Biochemist: The target is a YgiT-type zinc finger protein from Chloroflexota, possibly just one domain of it, and the binder is a nanobody.

Target: MICIVCREAYTTQSLTSIQFERDEFRAMVKKIPAQVCPACGESYLEEGIAEELLKRVQDIMAEGEMDVVLEYR

Starting nanobody: QVQLVESGGGLVQAGGSLRLSCAASESIFSFLAMGWFRQAPGPEREFVATIRTYNGKTYYRNSVKGRFTISRDNAKNTVYLQMNNMKPEDTAVYYCAAGLSLNLLEEDKAKYWGQGTQVTVSS

Predicted structure:
């Protein structure tokens, strides 16, 4: 797709990492499938991936884990 | 059901300031981004400012850069829009929005909407 932030390039399929932080809770989720703009670095997640990601992070918080590094898959 | 509740709208003189608030009924980790759109008399809601819930990265419409500041309070699940040096063209209904996009820049990417709050800038 054309990058909607910079409009200079088409995005490419890649992997990204997202760190979630709230108070003492930290979760780093690696290797998340994303479209990434090679010109400006903007990332785009499909809605299904975003939904699964957020559910997993909320589950980790509910289990009481405070500092986690995991891969998306 | 996620609810977004806006407050802080009203009447302000040109050059003045207002601060909008939007409280979410759920944790900010229920969304990847929150922010503000506005609708003047006319066709569409336009992007104003958004913030990523997990790292605080912000995006601004060019016409508001340097005048408006979006911020978040994670503990209160609340997003704020500080609007300074306001101009008559800022007059609109301002809507809080939240979604599952890392860059909530388009109306169709918003999953949840507030009721809207009127902001009027008089000359």
């Amino acid at each position: 797709m054309i990058c909607i932030v910079c409009r200079e390039a088409y995005t490419t399929q890649s992997l990204t990492s997202i760190q979630f932080e709230r108070d003492e809770f930290r979760a780093m989720v690696k290797k998340i499938p994303a479209q990434v703009c090679p010109a400006c670095g903007e990332s785009y997640l499909e809605e299904g991936i975003a939904e699964e990601l957020l559910k997993r992070v909320q589950d980790i918080m509910a289990e009481g884990e405070m500092d986690v590094v995991l891969e998306y898959r | 059901q996620v609810q977004l509740v806006e407050s802080g709208g009203g009447l302000v003189q040109a050059g003045g300031s207002l601060r909008l608030s939007c409280a979410a009924s759920e944790s900010i980790f229920s969304f990847l981004a929150m922010g503000w759109f506005r609708q003047a008399p006319g066709p569409e809601r336009e992007f104003v400012a958004t913030i990523r819930t997990y790292n605080g990265k912000t995006y601004y419409r060019n016409s508001v850069k340097g005048r408006f500041t979006i911020s978040r309070d994670n503990a209160k699940n609340t997003v704020y829009l500080q609007m300074n040096n306001m101009k008559p063209e800022d007059t609109a209904v301002y809507y809080c929005a939240a979604g599952l996009s890392l860059n909530l820049l388009e109306e169709d990417k918003a999953k949840y909407w507030g009721q809207g709050t009127q902001v009027t800038v008089s000359s």

Where is the site?

Structural biologist: It spans the target's strand residues I18 to R22 and E42 to Y44, a helical face from E47 to M61, and loop residues I4, V5 and L45. Nanobody numbering is sequential, not by an antibody scheme. All structures and outcomes here are computed predictions, untested by experiment.

Biochemist: The first trial is L32->P in the binder's CDR1. Is binding lower or higher?

Structural biologist: Far lower, by prediction. L32 rests against the target's F20, A50 and L54, and with proline the binder has no reliable placement. Proline may distort the loop and cover this hydrophobic patch poorly.

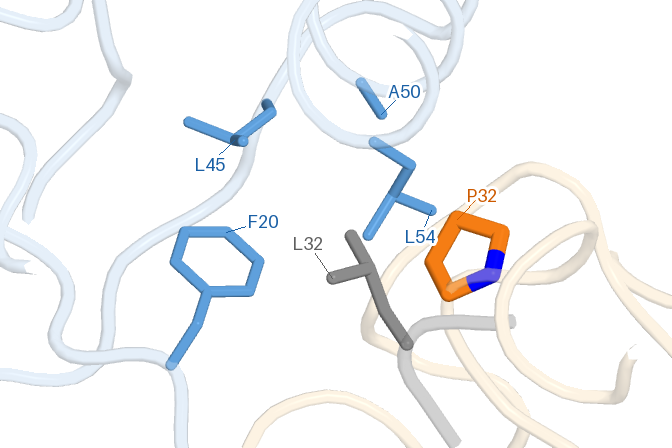
L32->P near the target's F20, A50 and L54, with the old side chain gray, the new one orange and target residues blue. The close-ups each come from a single predicted structure, whose polar contacts are dashed; a bond that most other predictions lack is treated as absent in the text.

Biochemist: Would L32->F be a step backward?

Structural biologist: No, a predicted step forward. F32 keeps leucine's partners and also reaches the target's L53, so the larger ring probably fills the patch better. Although the binder's L100 and N103 give up some contacts, this becomes the working design.

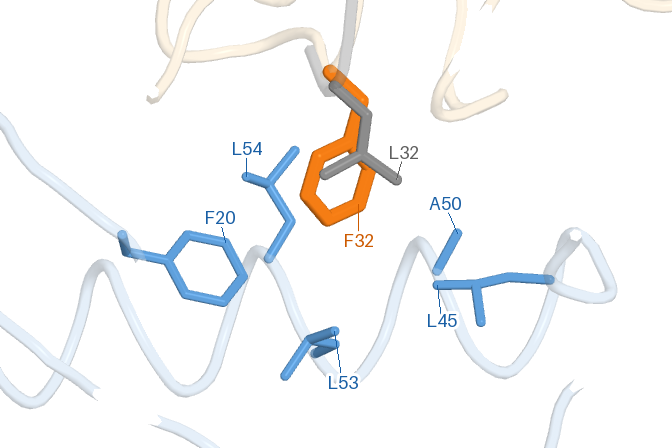
L32->F with the target's F20, A50, L53 and L54.

Biochemist: What happens to affinity with S101->Y in CDR3?

Structural biologist: Predicted affinity falls sharply. Serine has no stable target contact, and tyrosine only grazes the target's L45. The ring may be too bulky for this part of the loop.

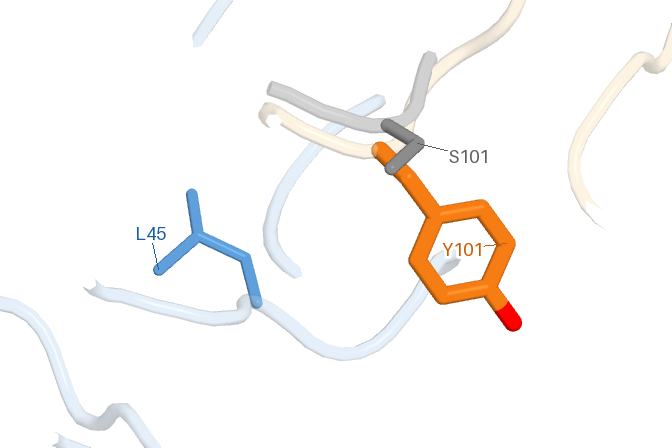
S101->Y beside the target's L45.

Biochemist: Is binding lower or higher after L102->E, next door?

Structural biologist: Much lower in the model. Leucine sits against the target's I18, S43 and L45, whereas glutamate leaves I18 and merely brushes S43, Y44 and L45. A charge probably suits this largely nonpolar spot badly.

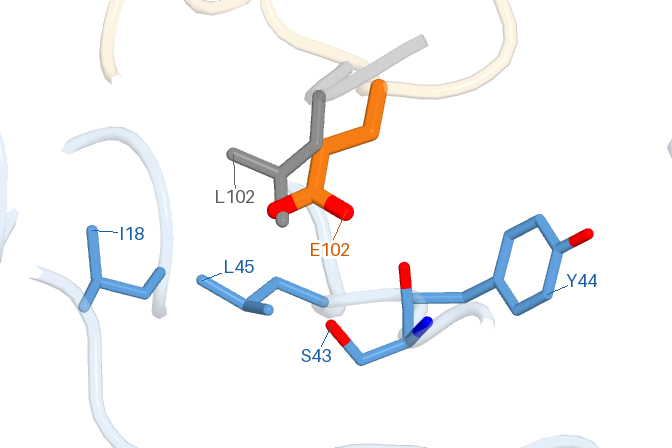
L102->E with the target's I18, S43, Y44 and L45.

Biochemist: Would F29->L in CDR1 set the binder back?

Structural biologist: Yes, predicted binding worsens greatly. F29 lies against the target's R22 and hydrogen-bonds to Q58 through its backbone. Leucine keeps only the R22 contact. An aromatic face may suit arginine better and help position the loop.

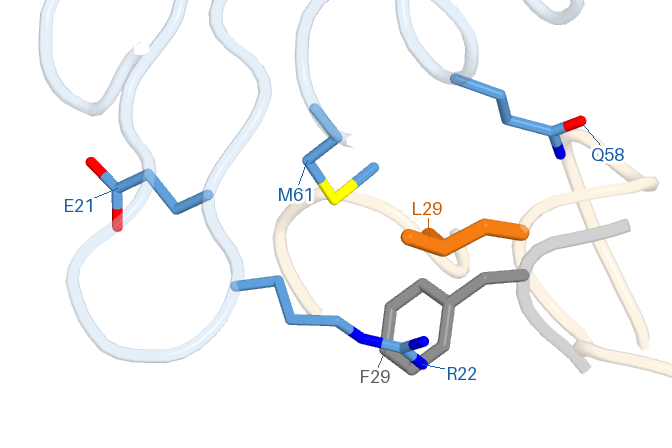
F29->L near the target's R22 and Q58.

Biochemist: What does F29->D do to affinity?

Structural biologist: It is expected to fall, though less steeply. Aspartate forms a salt bridge with R22 and touches Q58, but the backbone hydrogen bond goes, as does the binder's K57 salt bridge to the target's E42. Charge pairing seems only a partial replacement for the ring.

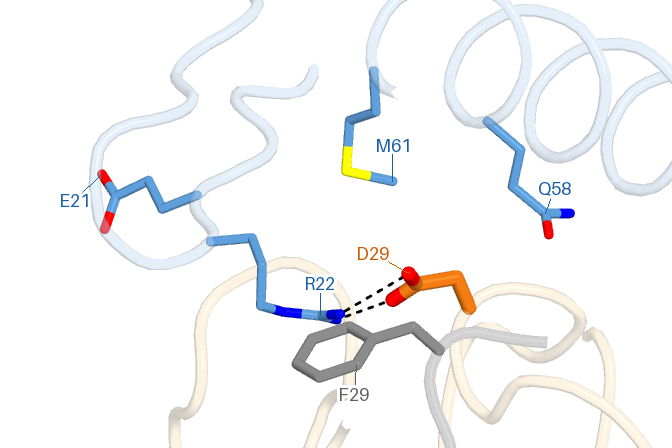
F29->D near the target's R22 and Q58.

Biochemist: Is binding lower or higher with F32->L plus Y54->L in CDR2?

Structural biologist: The prediction is far lower. Position 32 loses the target's F20 and L53. The binder's position 54 keeps F20 but loses the target's L54 and a backbone-to-backbone hydrogen bond with E21. Both substitutions shrink the hydrophobic cover, and this trial cannot apportion the loss.

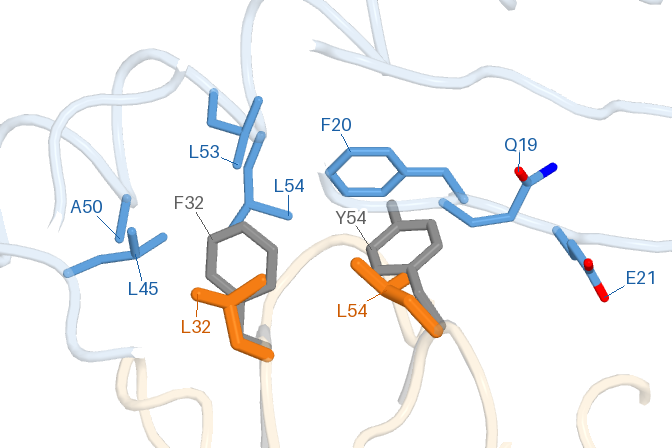
F32->L and Y54->L with the target's F20, E21, L53 and L54.

Biochemist: Would L105->Y in CDR3 be a step backward?

Structural biologist: Yes, a large one as modelled. Both side chains contact the target's I4 and V5, but with tyrosine the binder's N103 loses its hydrogen bond to E42, and Y59 its packing there. The ring may disturb those neighbors.

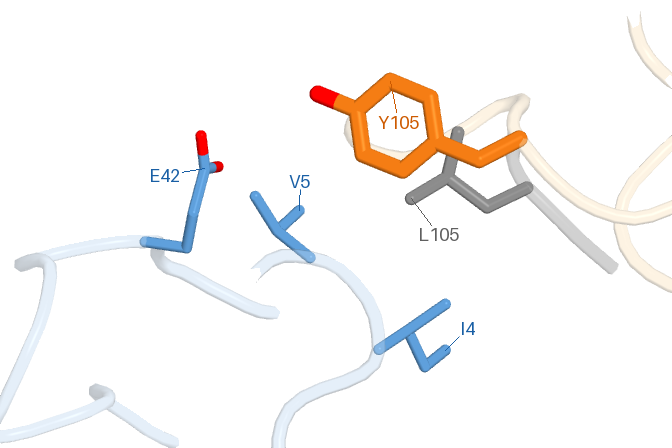
L105->Y with the target's I4, V5 and E42.

Biochemist: What happens to affinity when S30->N in CDR1 and L102->Y come together?

Structural biologist: Computed affinity rises, and both enter the working design. N30, like serine, only skims the target's L54 and Q58, while Y102 keeps leucine's partners I18, S43 and L45. The binder's S101 gains a hydrogen bond to E47, though its K111 loses a salt bridge to E51. Neither substitution can be credited alone.

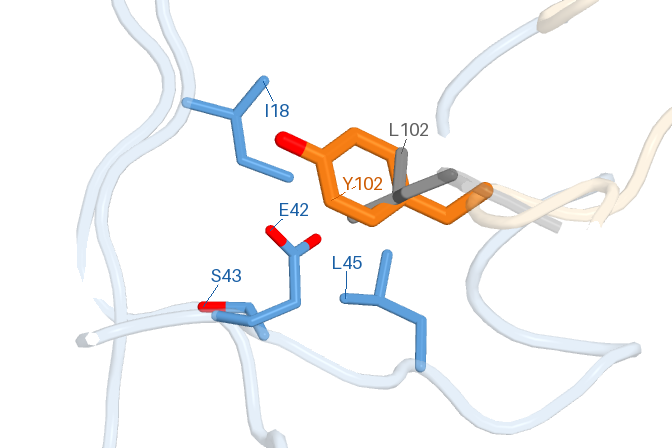
L102->Y with the target's I18, S43 and L45.

Biochemist: Is binding lower or higher after F29->L with Y102->G?

Structural biologist: Much lower, the model says. L29 stays on the target's R22, adding a backbone hydrogen bond there, but loses the one to Q58. G102 gives up I18 and S43 and scarcely reaches L45. Either could be responsible.

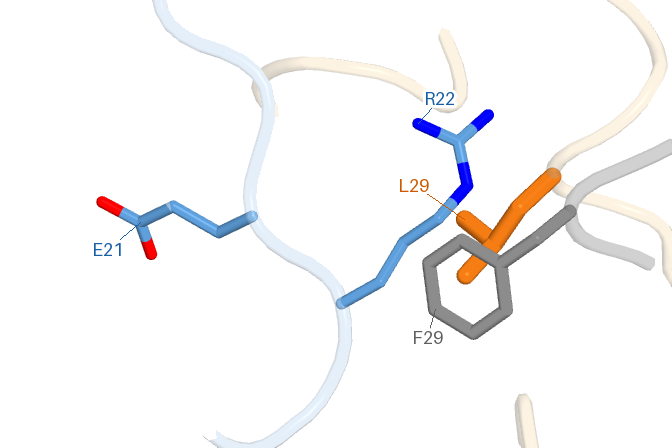
F29->L beside the target's E21 and R22.

Biochemist: Would L100->Y in CDR3 cost the binder anything?

Structural biologist: Yes, predicted binding worsens. Both residues lean on the target's E51, so the contacts do not explain the drop.

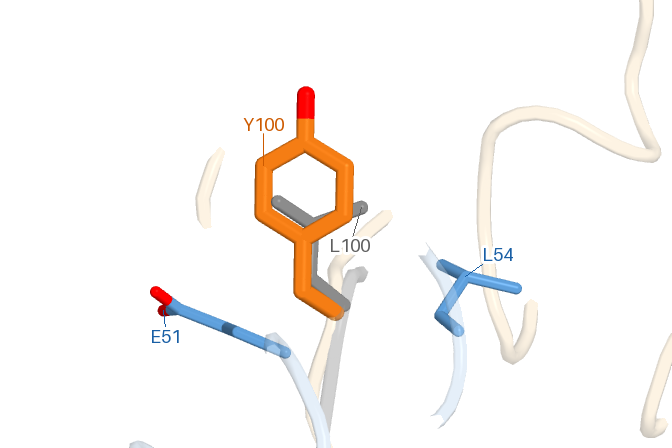
L100->Y near the target's E51 and L54.

Biochemist: What happens to affinity with S101->Y in the present working design?

Structural biologist: It falls steeply in the prediction. Tyrosine keeps serine's hydrogen bond to the target's E47 and even packs against that residue. The contacts give no reason for the loss, though both trials here suggest a preference for a small side chain.

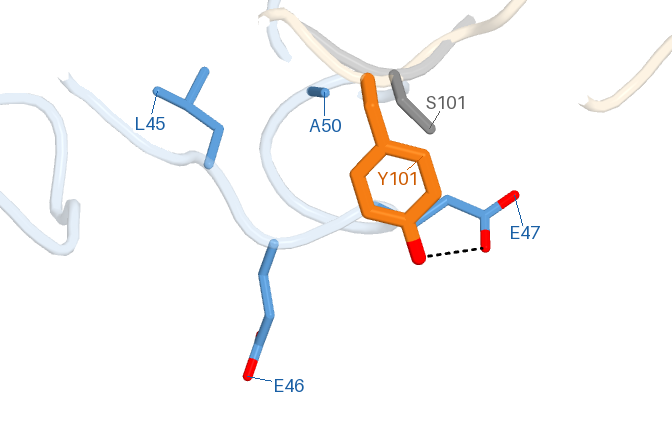
S101->Y near the target's L45 and E47.

Biochemist: Is binding lower or higher with Y102->G alone?

Structural biologist: Far lower, as computed, so this substitution is damaging by itself. Glycine has no side chain to cover the target's I18 and S43, only just meets L45, and may also loosen the loop.

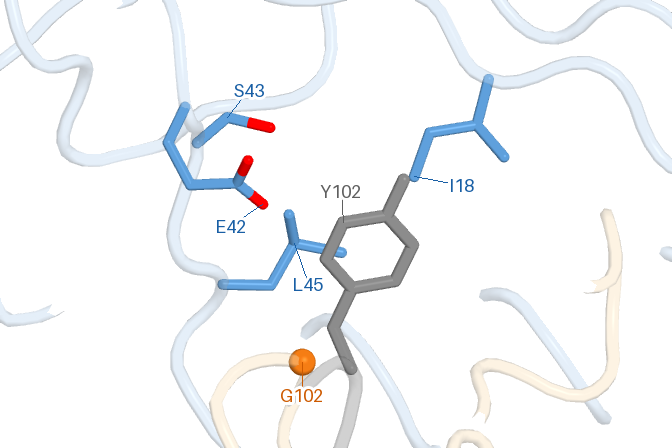
Y102->G with the target's I18, S43 and L45.

Biochemist: Would F29->L alone be a step backward now?

Structural biologist: Yes, a big predicted setback. Leucine again keeps R22 but loses the backbone bond to Q58, and the binder's S101 and N103 lose hydrogen bonds to E47 and E42. F29 may help seat the whole binder.

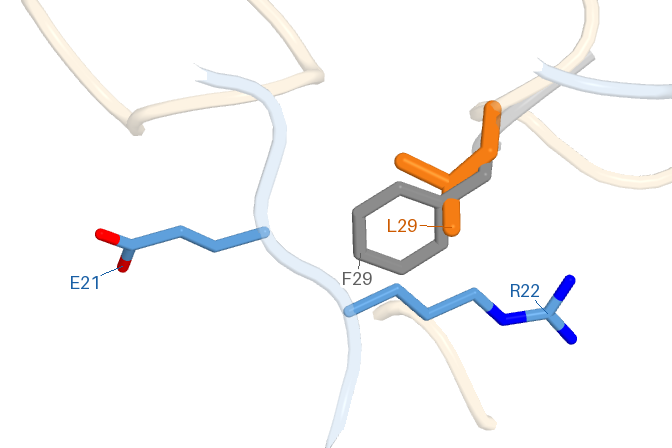
F29->L next to the target's E21 and R22.

Biochemist: What does Y102->F do to affinity?

Structural biologist: Modelled affinity drops sharply. Phenylalanine contacts the same I18, S43 and L45, while the binder's S101 loses its bond to E47. The missing hydroxyl might matter, but leucine served here without one, so the size of the loss is unexplained.

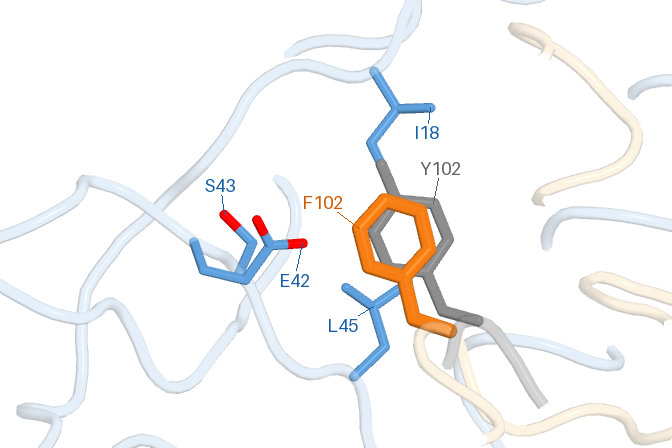
Y102->F with the target's I18, S43 and L45.

Biochemist: Is binding lower or higher after R52->H in CDR2?

Structural biologist: It is predicted to be much lower. Arginine forms a salt bridge with the target's E42, while histidine makes no lasting contact, probably because it is shorter and mostly uncharged.

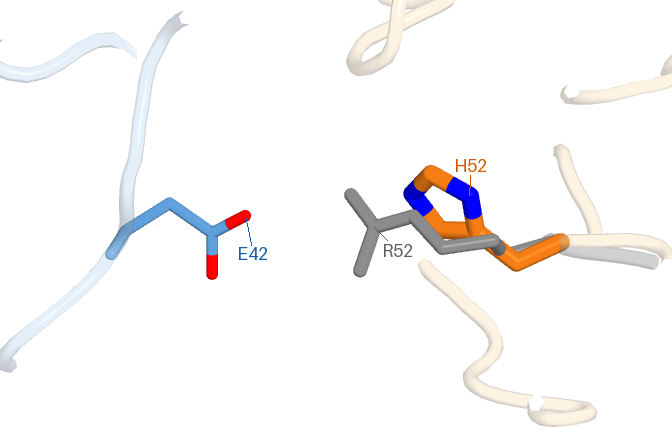
R52->H beside the target's E42.

Biochemist: Would Y102->W be a step backward?

Structural biologist: No, more like standing still in the prediction, so tyrosine stays. Tryptophan keeps the target's I18 and L45 and trades S43 for F20. The S101 bond to E47 goes here too, so its loss alone is unlikely to explain the phenylalanine result.

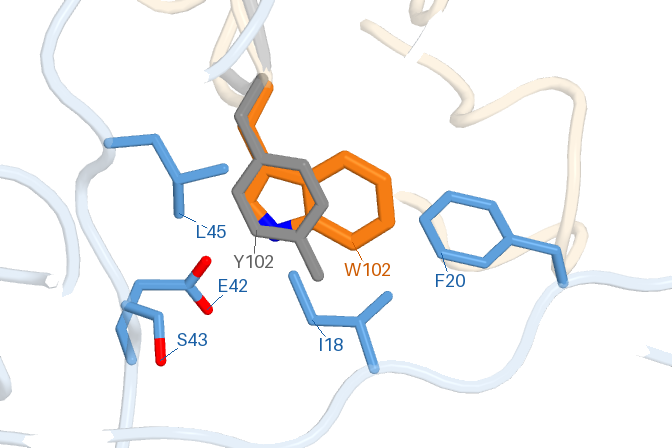
Y102->W with the target's I18, F20, S43 and L45.

Biochemist: What happens to affinity with N55->Q in CDR2?

Structural biologist: Predicted affinity rises, and the substitution is kept. Asparagine has no stable contact, but glutamine hydrogen-bonds to the backbone of the target's Q19, and the binder's Y54 gains packing on R22. The extra methylene probably brings the amide within reach of the strand.

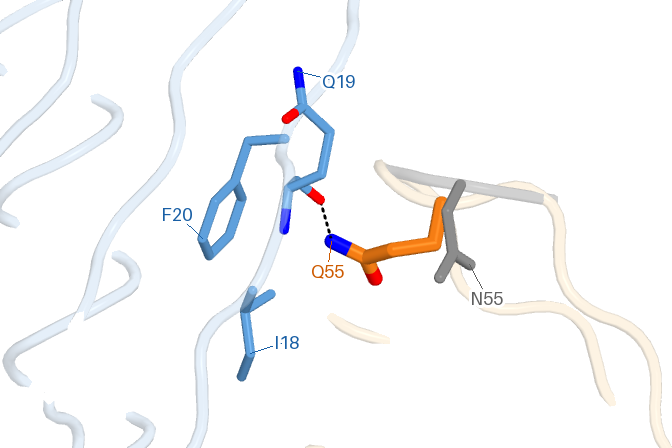
N55->Q with the target's I18, Q19 and F20.

Biochemist: Which design is best overall?

Structural biologist: The one carrying S30->N, L32->F, N55->Q and L102->Y. It is predicted to bind far better than the starting nanobody, with a confidently modelled interface.

Final nanobody: QVQLVESGGGLVQAGGSLRLSCAASESIFNFFAMGWFRQAPGPEREFVATIRTYQGKTYYRNSVKGRFTISRDNAKNTVYLQMNNMKPEDTAVYYCAAGLSYNLLEEDKAKYWGQGTQVTVSS

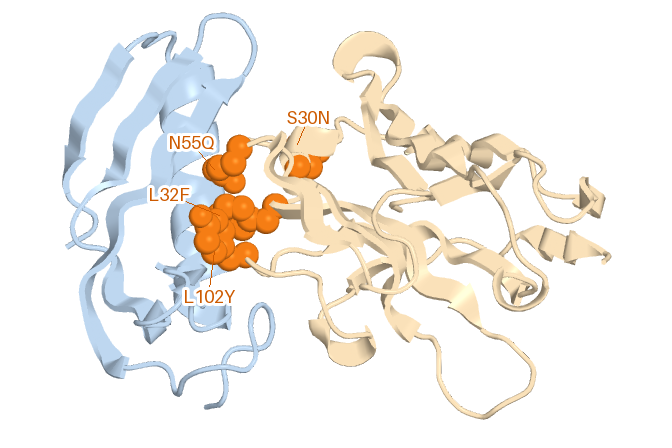
The final complex, with the target pale blue, the binder pale orange and side chains that differ from the start as orange spheres.

Biochemist: So what does this target want from a binder?

Structural biologist: The predictions favor aromatic residues over its hydrophobic face: the binder's F32 on F20, A50, L53 and L54, with Y54 alongside, although that tyrosine is never changed alone. They favor phenylalanine at 29 against the target's R22, and tyrosine or tryptophan at 102 over I18 and L45.

Around that core, they favor polar partners with enough reach: R52 for the target's E42, which the binder's Y59 and N103 also hydrogen-bond, and Q55 for the Q19 backbone.

They disfavor proline at 32, leucine or aspartate at 29, histidine at 52, and glutamate, glycine or phenylalanine at 102. Bigger is not always better either: the binder's L100, S101 and L105 are each preferred to tyrosine.